# An antibody against a helical face of ribonuclease VapC

The binder covered a largely helical surface of ribonuclease VapC from Hyphomicrobiales, where exposed tryptophans lay among acidic side chains. A neighboring helix and nearby loops bordered this patch.

Target sequence: MTVPRVYLDTNVFITAMEQTGARSDHAWWVLSSLEAGEFAGVTSELTLSEVLVKPLERGADAVVEAYQGMIAPSVGFDVLPVDRAVLVAAARLRAGRASLKLPDAIHVATAQLGGCGFFVSADERIAVPTGMARLPLSPFTVDDIVNPK

Starting antibody Fv: VH: DVQLQESGPSLVKPSQTLSLTCSVTGDSDTDSIRSWIRKFPGNRLEYMGYVGPKGYTYYNPSLKSRISITRDTSKNQYYLDLNSVTTEDTATYYCANFSLSYWGQGTLVTVSA VL: DIVLTQSPATLSVTPGNSVSLSCRASQSIRVRLHWYQQKSHESPRLLIKFGLVLESGIPSRFSGSGSGTDFTLSINSVETEDFGMYFCQQPINLPHTFGGGTKLEIK

All structures, and all verdicts on binding, came from computation rather than measurement. Each variant was built on, and compared with, the current lead, initially the starting Fv. Numbering runs sequentially along each chain, not by an antibody scheme; residues without a heavy-chain or light-chain label belong to the target.

## 1. Heavy-chain D31G, K54V and F98T

Together, heavy-chain D31G, K54V and F98T sharply reduced predicted binding and were discarded. The aspartate had touched target H26, the lysine had formed salt bridges with D143 and D144, and the phenylalanine had rested against D25, W28, W29 and S32. The variant could not be placed reliably, perhaps because charge pairing and aromatic surface disappeared together.

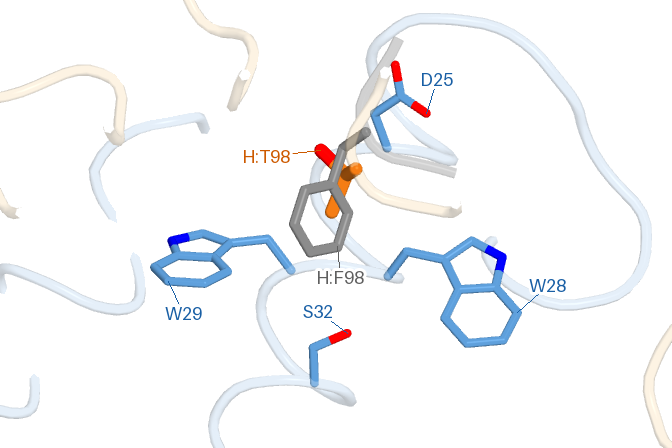
Heavy-chain F98T with target D25, W28, W29 and S32; close-ups show old side chains gray, new ones orange and target residues blue. These views use one predicted model apiece and draw its polar contacts as dashes; a bond that most other predictions lack is treated as absent in the text.

## 2. Light-chain R30F, V31S and F50W

Predicted affinity fell with light-chain R30F, V31S and F50W, so the starting design stayed. Phenylalanine exchanged the arginine's hydrogen bond to the target A72 backbone for contact with G69 and A72. Serine kept A66 but lost G69, while tryptophan still met M17, W28 and M70. The added aromatic bulk may not have repaid the lost hydrogen bond.

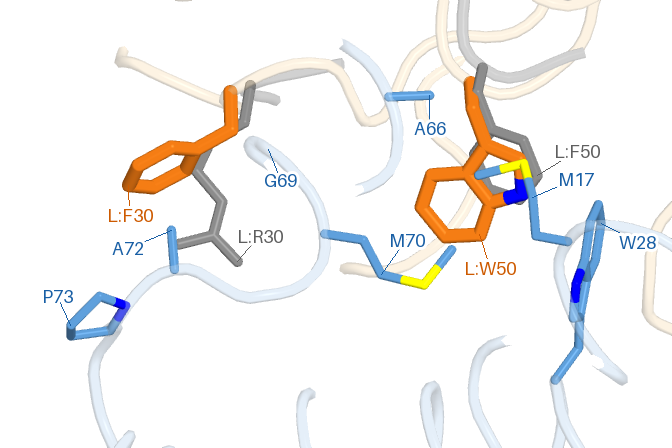
Light-chain F50W and R30F with target M17, W28, G69, M70 and A72.

## 3. Heavy-chain I33S and light-chain L94V

Heavy-chain I33S with light-chain L94V was predicted to be tolerated, but was not adopted. Serine only grazed target D25 and W29, where isoleucine had leaned on W29, and valine lost the leucine's faint contact with S32. A new backbone hydrogen bond from heavy-chain F98 to D25 may have compensated.

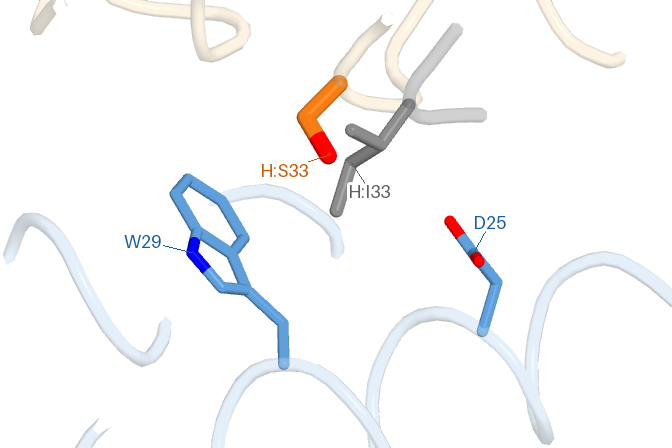
Heavy-chain I33S with target D25 and W29.

## 4. Light-chain L52F

Light-chain L52F, in CDR-L2, was expected to reduce affinity and was dropped. Both side chains lay against target A62, E65 and A66, so the contacts offered no explanation. A rigid ring may have fitted this helical surface less well.

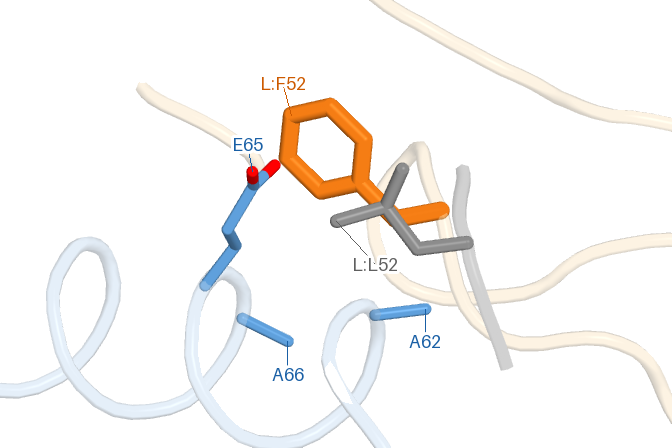
Light-chain L52F with target A62, E65 and A66.

## 5. Light-chain N93Q

Light-chain N93Q improved predicted binding and became the current lead. Asparagine had made no lasting contact, whereas the longer glutamine just reached target E35. That seemed too little to explain the gain, which may have reflected wider adjustments: light-chain R32 switched its salt bridge from E35 to E65, light-chain I92 met L31, and the heavy-chain F98 backbone bonded to D25.

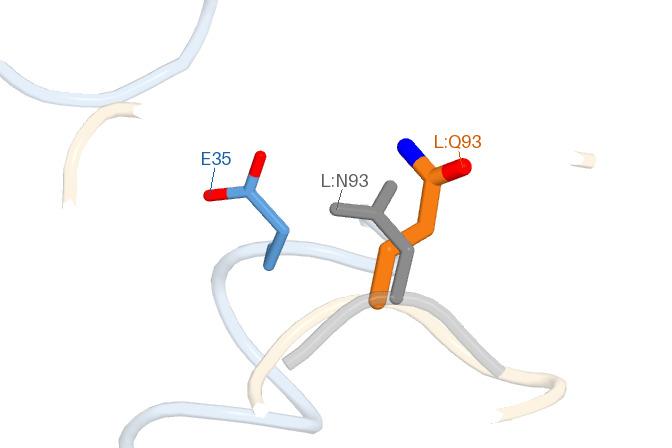
Light-chain N93Q with target E35.

## 6. Heavy-chain G52L and S99T

With heavy-chain G52L and S99T, predicted affinity rose, and both were carried forward. Leucine reached target W29, F140 and D143 from a CDR-H2 position where glycine had made no stable contact. In CDR-H3, threonine preserved the serine's hydrogen bonds to D25 and added close contact with D25 and W28. Either could have helped by burying more surface without sacrificing polar bonds.

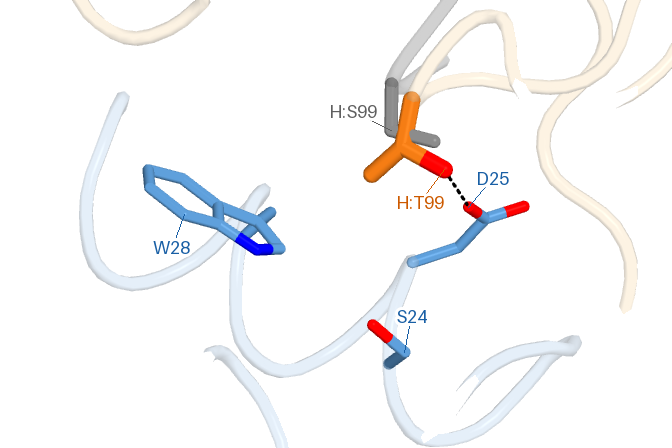
Heavy-chain S99T with target S24, D25 and W28.

## 7. Heavy-chain I33L and T99Y

The pair heavy-chain I33L and T99Y was predicted to be severely damaging and was rejected. Leucine retained target W29 but lost H26 and F140. Tyrosine kept W28 and the backbone bond to D25, but not the threonine's side-chain hydrogen bond. Its hydroxyl, at the far end of a ring, was probably misplaced for that role, although the leucine may also have contributed.

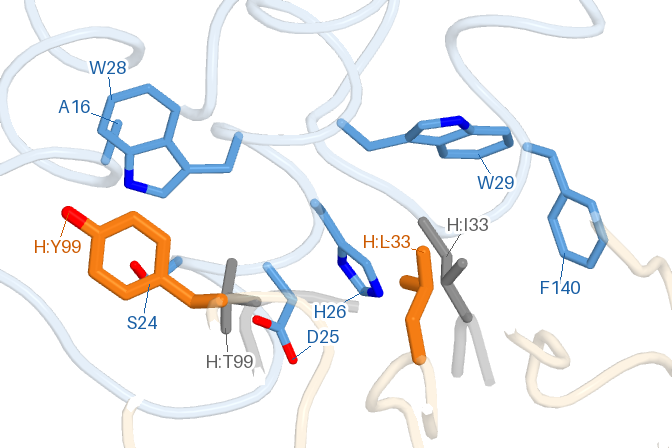
Heavy-chain T99Y and I33L with target D25, H26, W28, W29 and F140.

## 8. Heavy-chain F98Y

Predicted binding was essentially unchanged by heavy-chain F98Y, and phenylalanine stayed. The ring still met target D25, W28 and W29, and tyrosine added a hydrogen bond to S32. Such a bond may merely repay the cost of stripping water from the hydroxyl.

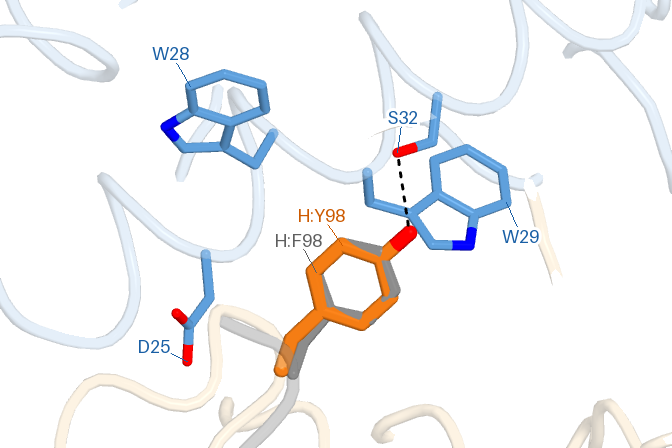
Heavy-chain F98Y with target D25, W28, W29 and S32.

## 9. Heavy-chain L52I, light-chain V31T and P91K

Combining heavy-chain L52I with light-chain V31T and P91K made predicted affinity fall steeply; none was kept. Isoleucine, which branches nearer the backbone than leucine, held target W29 but lost F140 and D143. Threonine gave up the valine's contact with W28 and only brushed A66. Lysine skimmed E35, whereas proline had lightly touched W28 and S32. Thinner nonpolar coverage was a plausible shared cause.

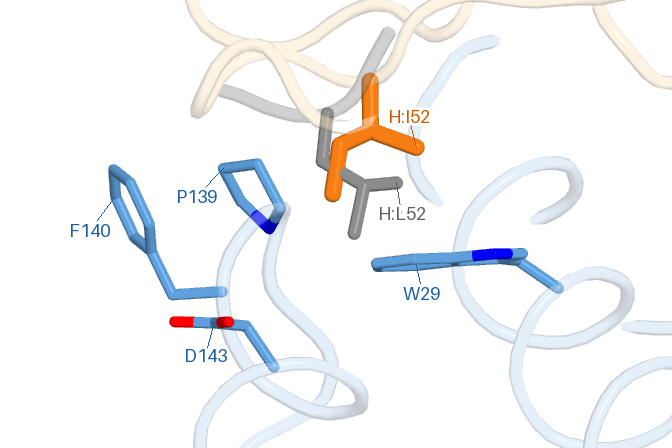
Heavy-chain L52I with target W29, P139, F140 and D143.

## 10. Light-chain R30K

Light-chain R30K, in CDR-L1, left predicted binding about the same and was not retained. Arginine had formed a salt bridge with target E35 and a hydrogen bond to the M70 backbone; lysine merely brushed G69 and S74. Those bonds apparently contributed little net energy, as is common where water competes.

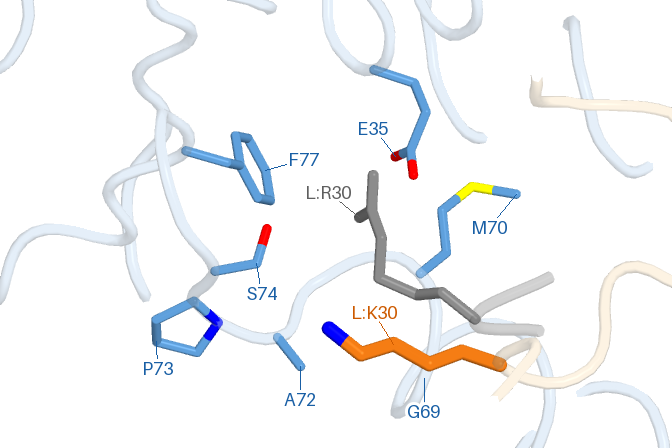
Light-chain R30K with target E35, G69, M70 and S74.

## 11. Heavy-chain Y56H and N97Y, light-chain E55N

Heavy-chain Y56H and N97Y, together with light-chain E55N, reduced predicted binding and were set aside. Histidine traded contact with target N147 for a hydrogen bond to D143. The new tyrosine lay against G21 and D25 but lacked the asparagine's hydrogen bond to D25, a possible source of the penalty. Light-chain position 55 made no lasting target contact in either form.

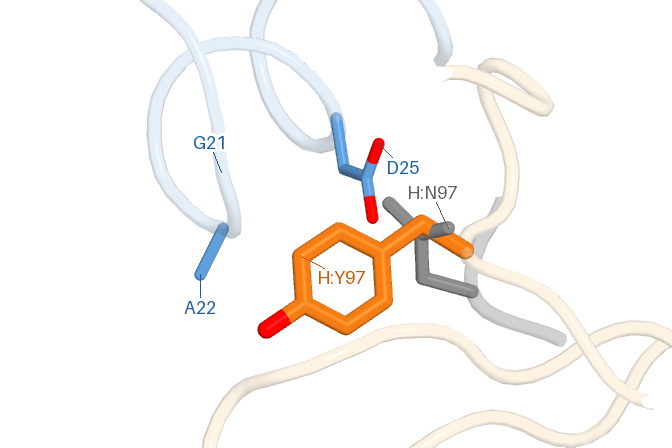
Heavy-chain N97Y with target G21, A22 and D25.

## 12. Heavy-chain I33W

The CDR-H1 replacement heavy-chain I33W was predicted to be damaging, leaving the current lead in place. Tryptophan kept target H26 and W29 and reached D25 and P139, but lost F140. Heavy-chain D31 and P53 also lost contacts, and the heavy-chain F98 backbone bond to D25 vanished, suggesting that the bulky ring displaced its neighbors.

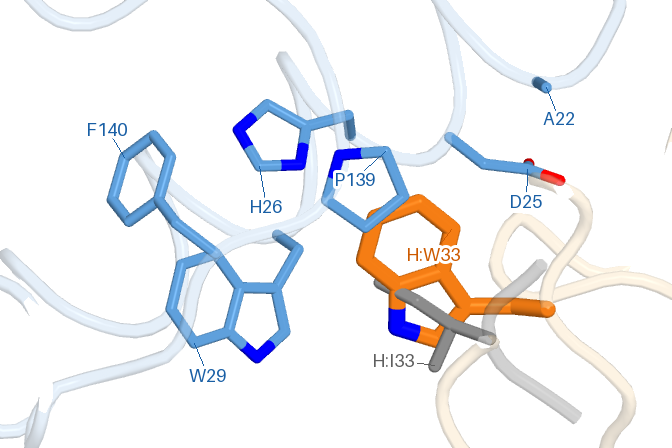
Heavy-chain I33W with target D25, H26, W29, P139 and F140.

## 13. Heavy-chain Y50L, light-chain Q93Y and H96F

Heavy-chain Y50L with light-chain Q93Y and H96F was expected to enhance affinity, and this variant became the current lead. Leucine stayed against target W29 without the former hydrogen bond. In CDR-L3, tyrosine both lay against and hydrogen-bonded to E35, which glutamine had scarcely reached; phenylalanine, like histidine, only grazed S32. Heavy-chain I33 gained D25 and P139, and heavy-chain Y56 gained W29. Closer fit around E35 or W29 could have accounted for the gain.

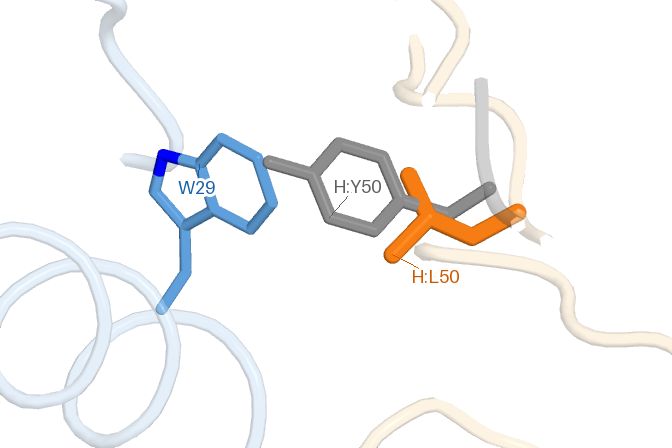
Heavy-chain Y50L with target W29.

## 14. Light-chain L52D

Predicted affinity dropped sharply with light-chain L52D, which was discarded. Leucine had covered target A62, E65 and A66; with aspartate, no dependable binding arrangement emerged. A carboxylate would probably be repelled by E65 and find no polar partner in the alanine side chains.

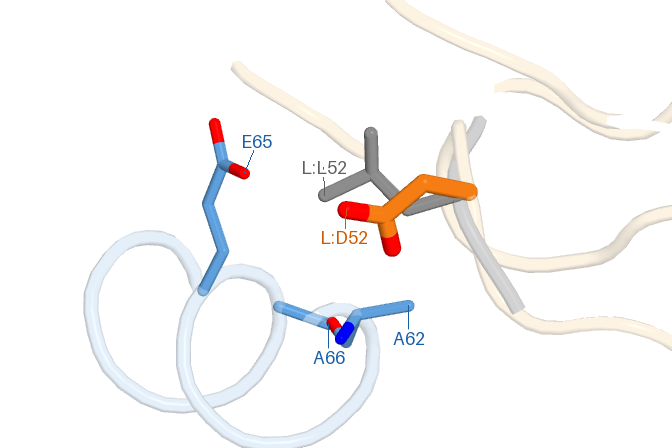
Light-chain L52D, laid onto the earlier design's pose, with target A62, E65 and A66.

## 15. Heavy-chain S32F and light-chain P91G

Heavy-chain S32F plus light-chain P91G reduced predicted binding, and neither was kept. Phenylalanine reached target A22, where serine had lacked a lasting contact, while glycine lost the proline's light touch on W28. Light-chain V31 also left W28, and light-chain R32 lost its salt bridge to E65. Crowding by the ring or loosening of CDR-L3 might have been responsible.

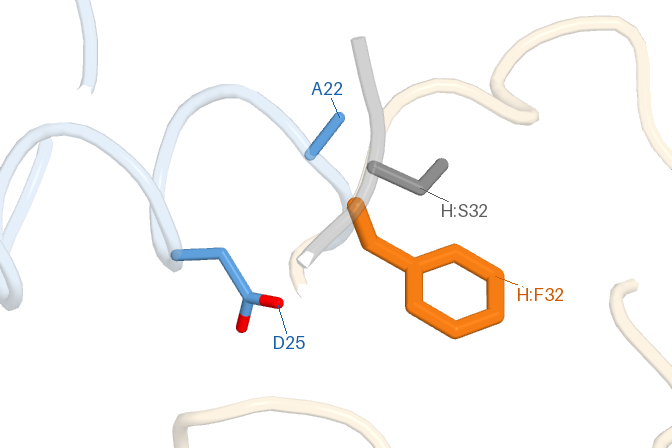
Heavy-chain S32F with target A22 and D25.

## 16. Light-chain I92L

Light-chain I92L was predicted to be tolerated, though isoleucine remained. Leucine lost side-chain contact with target S32 but kept the backbone hydrogen bond to it, along with W28, L31 and E35. Either isomer apparently supplied enough nonpolar surface.

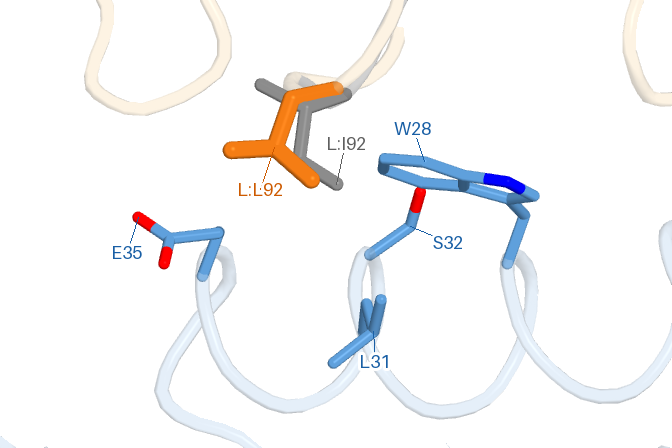
Light-chain I92L with target W28, L31, S32 and E35.

## 17. Heavy-chain S32F and L50Y, light-chain I92L

Heavy-chain S32F and L50Y with light-chain I92L greatly reduced predicted binding and were rejected. Phenylalanine newly met target G21 and A22, tyrosine restored the hydrogen bond to W29, and leucine behaved as before. However, heavy-chain I33 lost D25 and P139, and heavy-chain Y56 lost W29. Since the light-chain replacement had been neutral alone, the heavy-chain pair was the likelier cause.

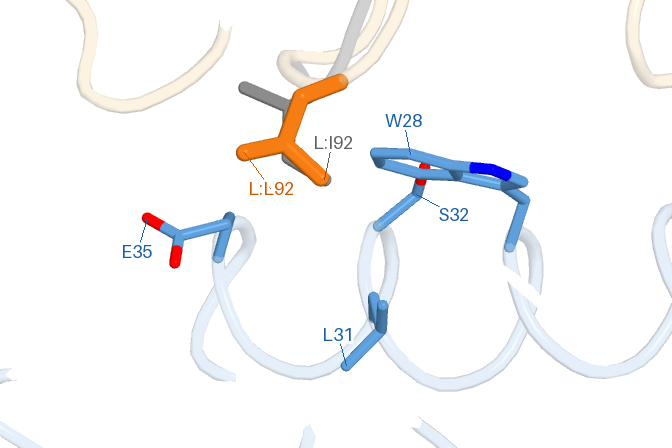
Light-chain I92L with target W28, L31, S32 and E35.

## The final design

Variant 13 was the best overall, with a confidently modelled interface and predicted binding greatly improved over the start. It carried heavy-chain Y50L, G52L and S99T and light-chain N93Y and H96F.

Final sequence: VH: DVQLQESGPSLVKPSQTLSLTCSVTGDSDTDSIRSWIRKFPGNRLEYMGLVLPKGYTYYNPSLKSRISITRDTSKNQYYLDLNSVTTEDTATYYCANFTLSYWGQGTLVTVSA VL: DIVLTQSPATLSVTPGNSVSLSCRASQSIRVRLHWYQQKSHESPRLLIKFGLVLESGIPSRFSGSGSGTDFTLSINSVETEDFGMYFCQQPIYLPFTFGGGTKLEIK

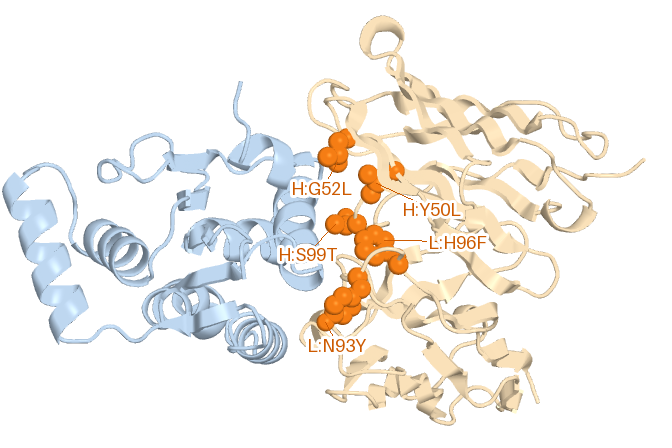
The final complex, with the target pale blue, the binder pale orange and side chains differing from the start as orange spheres.

## What the predictions favored

The predictions favored nonpolar cover over the target's tryptophans. An aromatic ring at heavy-chain 98 spanned W28 and W29; heavy-chain I33, L50, L52 and Y56 surrounded W29, and light-chain V31, F50 and I92 met W28, with leucine serving equally at light-chain 92.

The acidic residues suited polar partners of appropriate reach: compact heavy-chain N97 and T99 for target D25, and the longer light-chain Y93 for E35. Several of these preferences rested on combined replacements, so individual contributions remained uncertain.

Tested alone, leucine at light-chain 52 was favored over phenylalanine and especially over aspartate, beside target E65. The predictions also argued against tryptophan at heavy-chain 33 and, less conclusively, against large rings at heavy-chain 32, 97 and 99, where added bulk accompanied the loss of established contacts.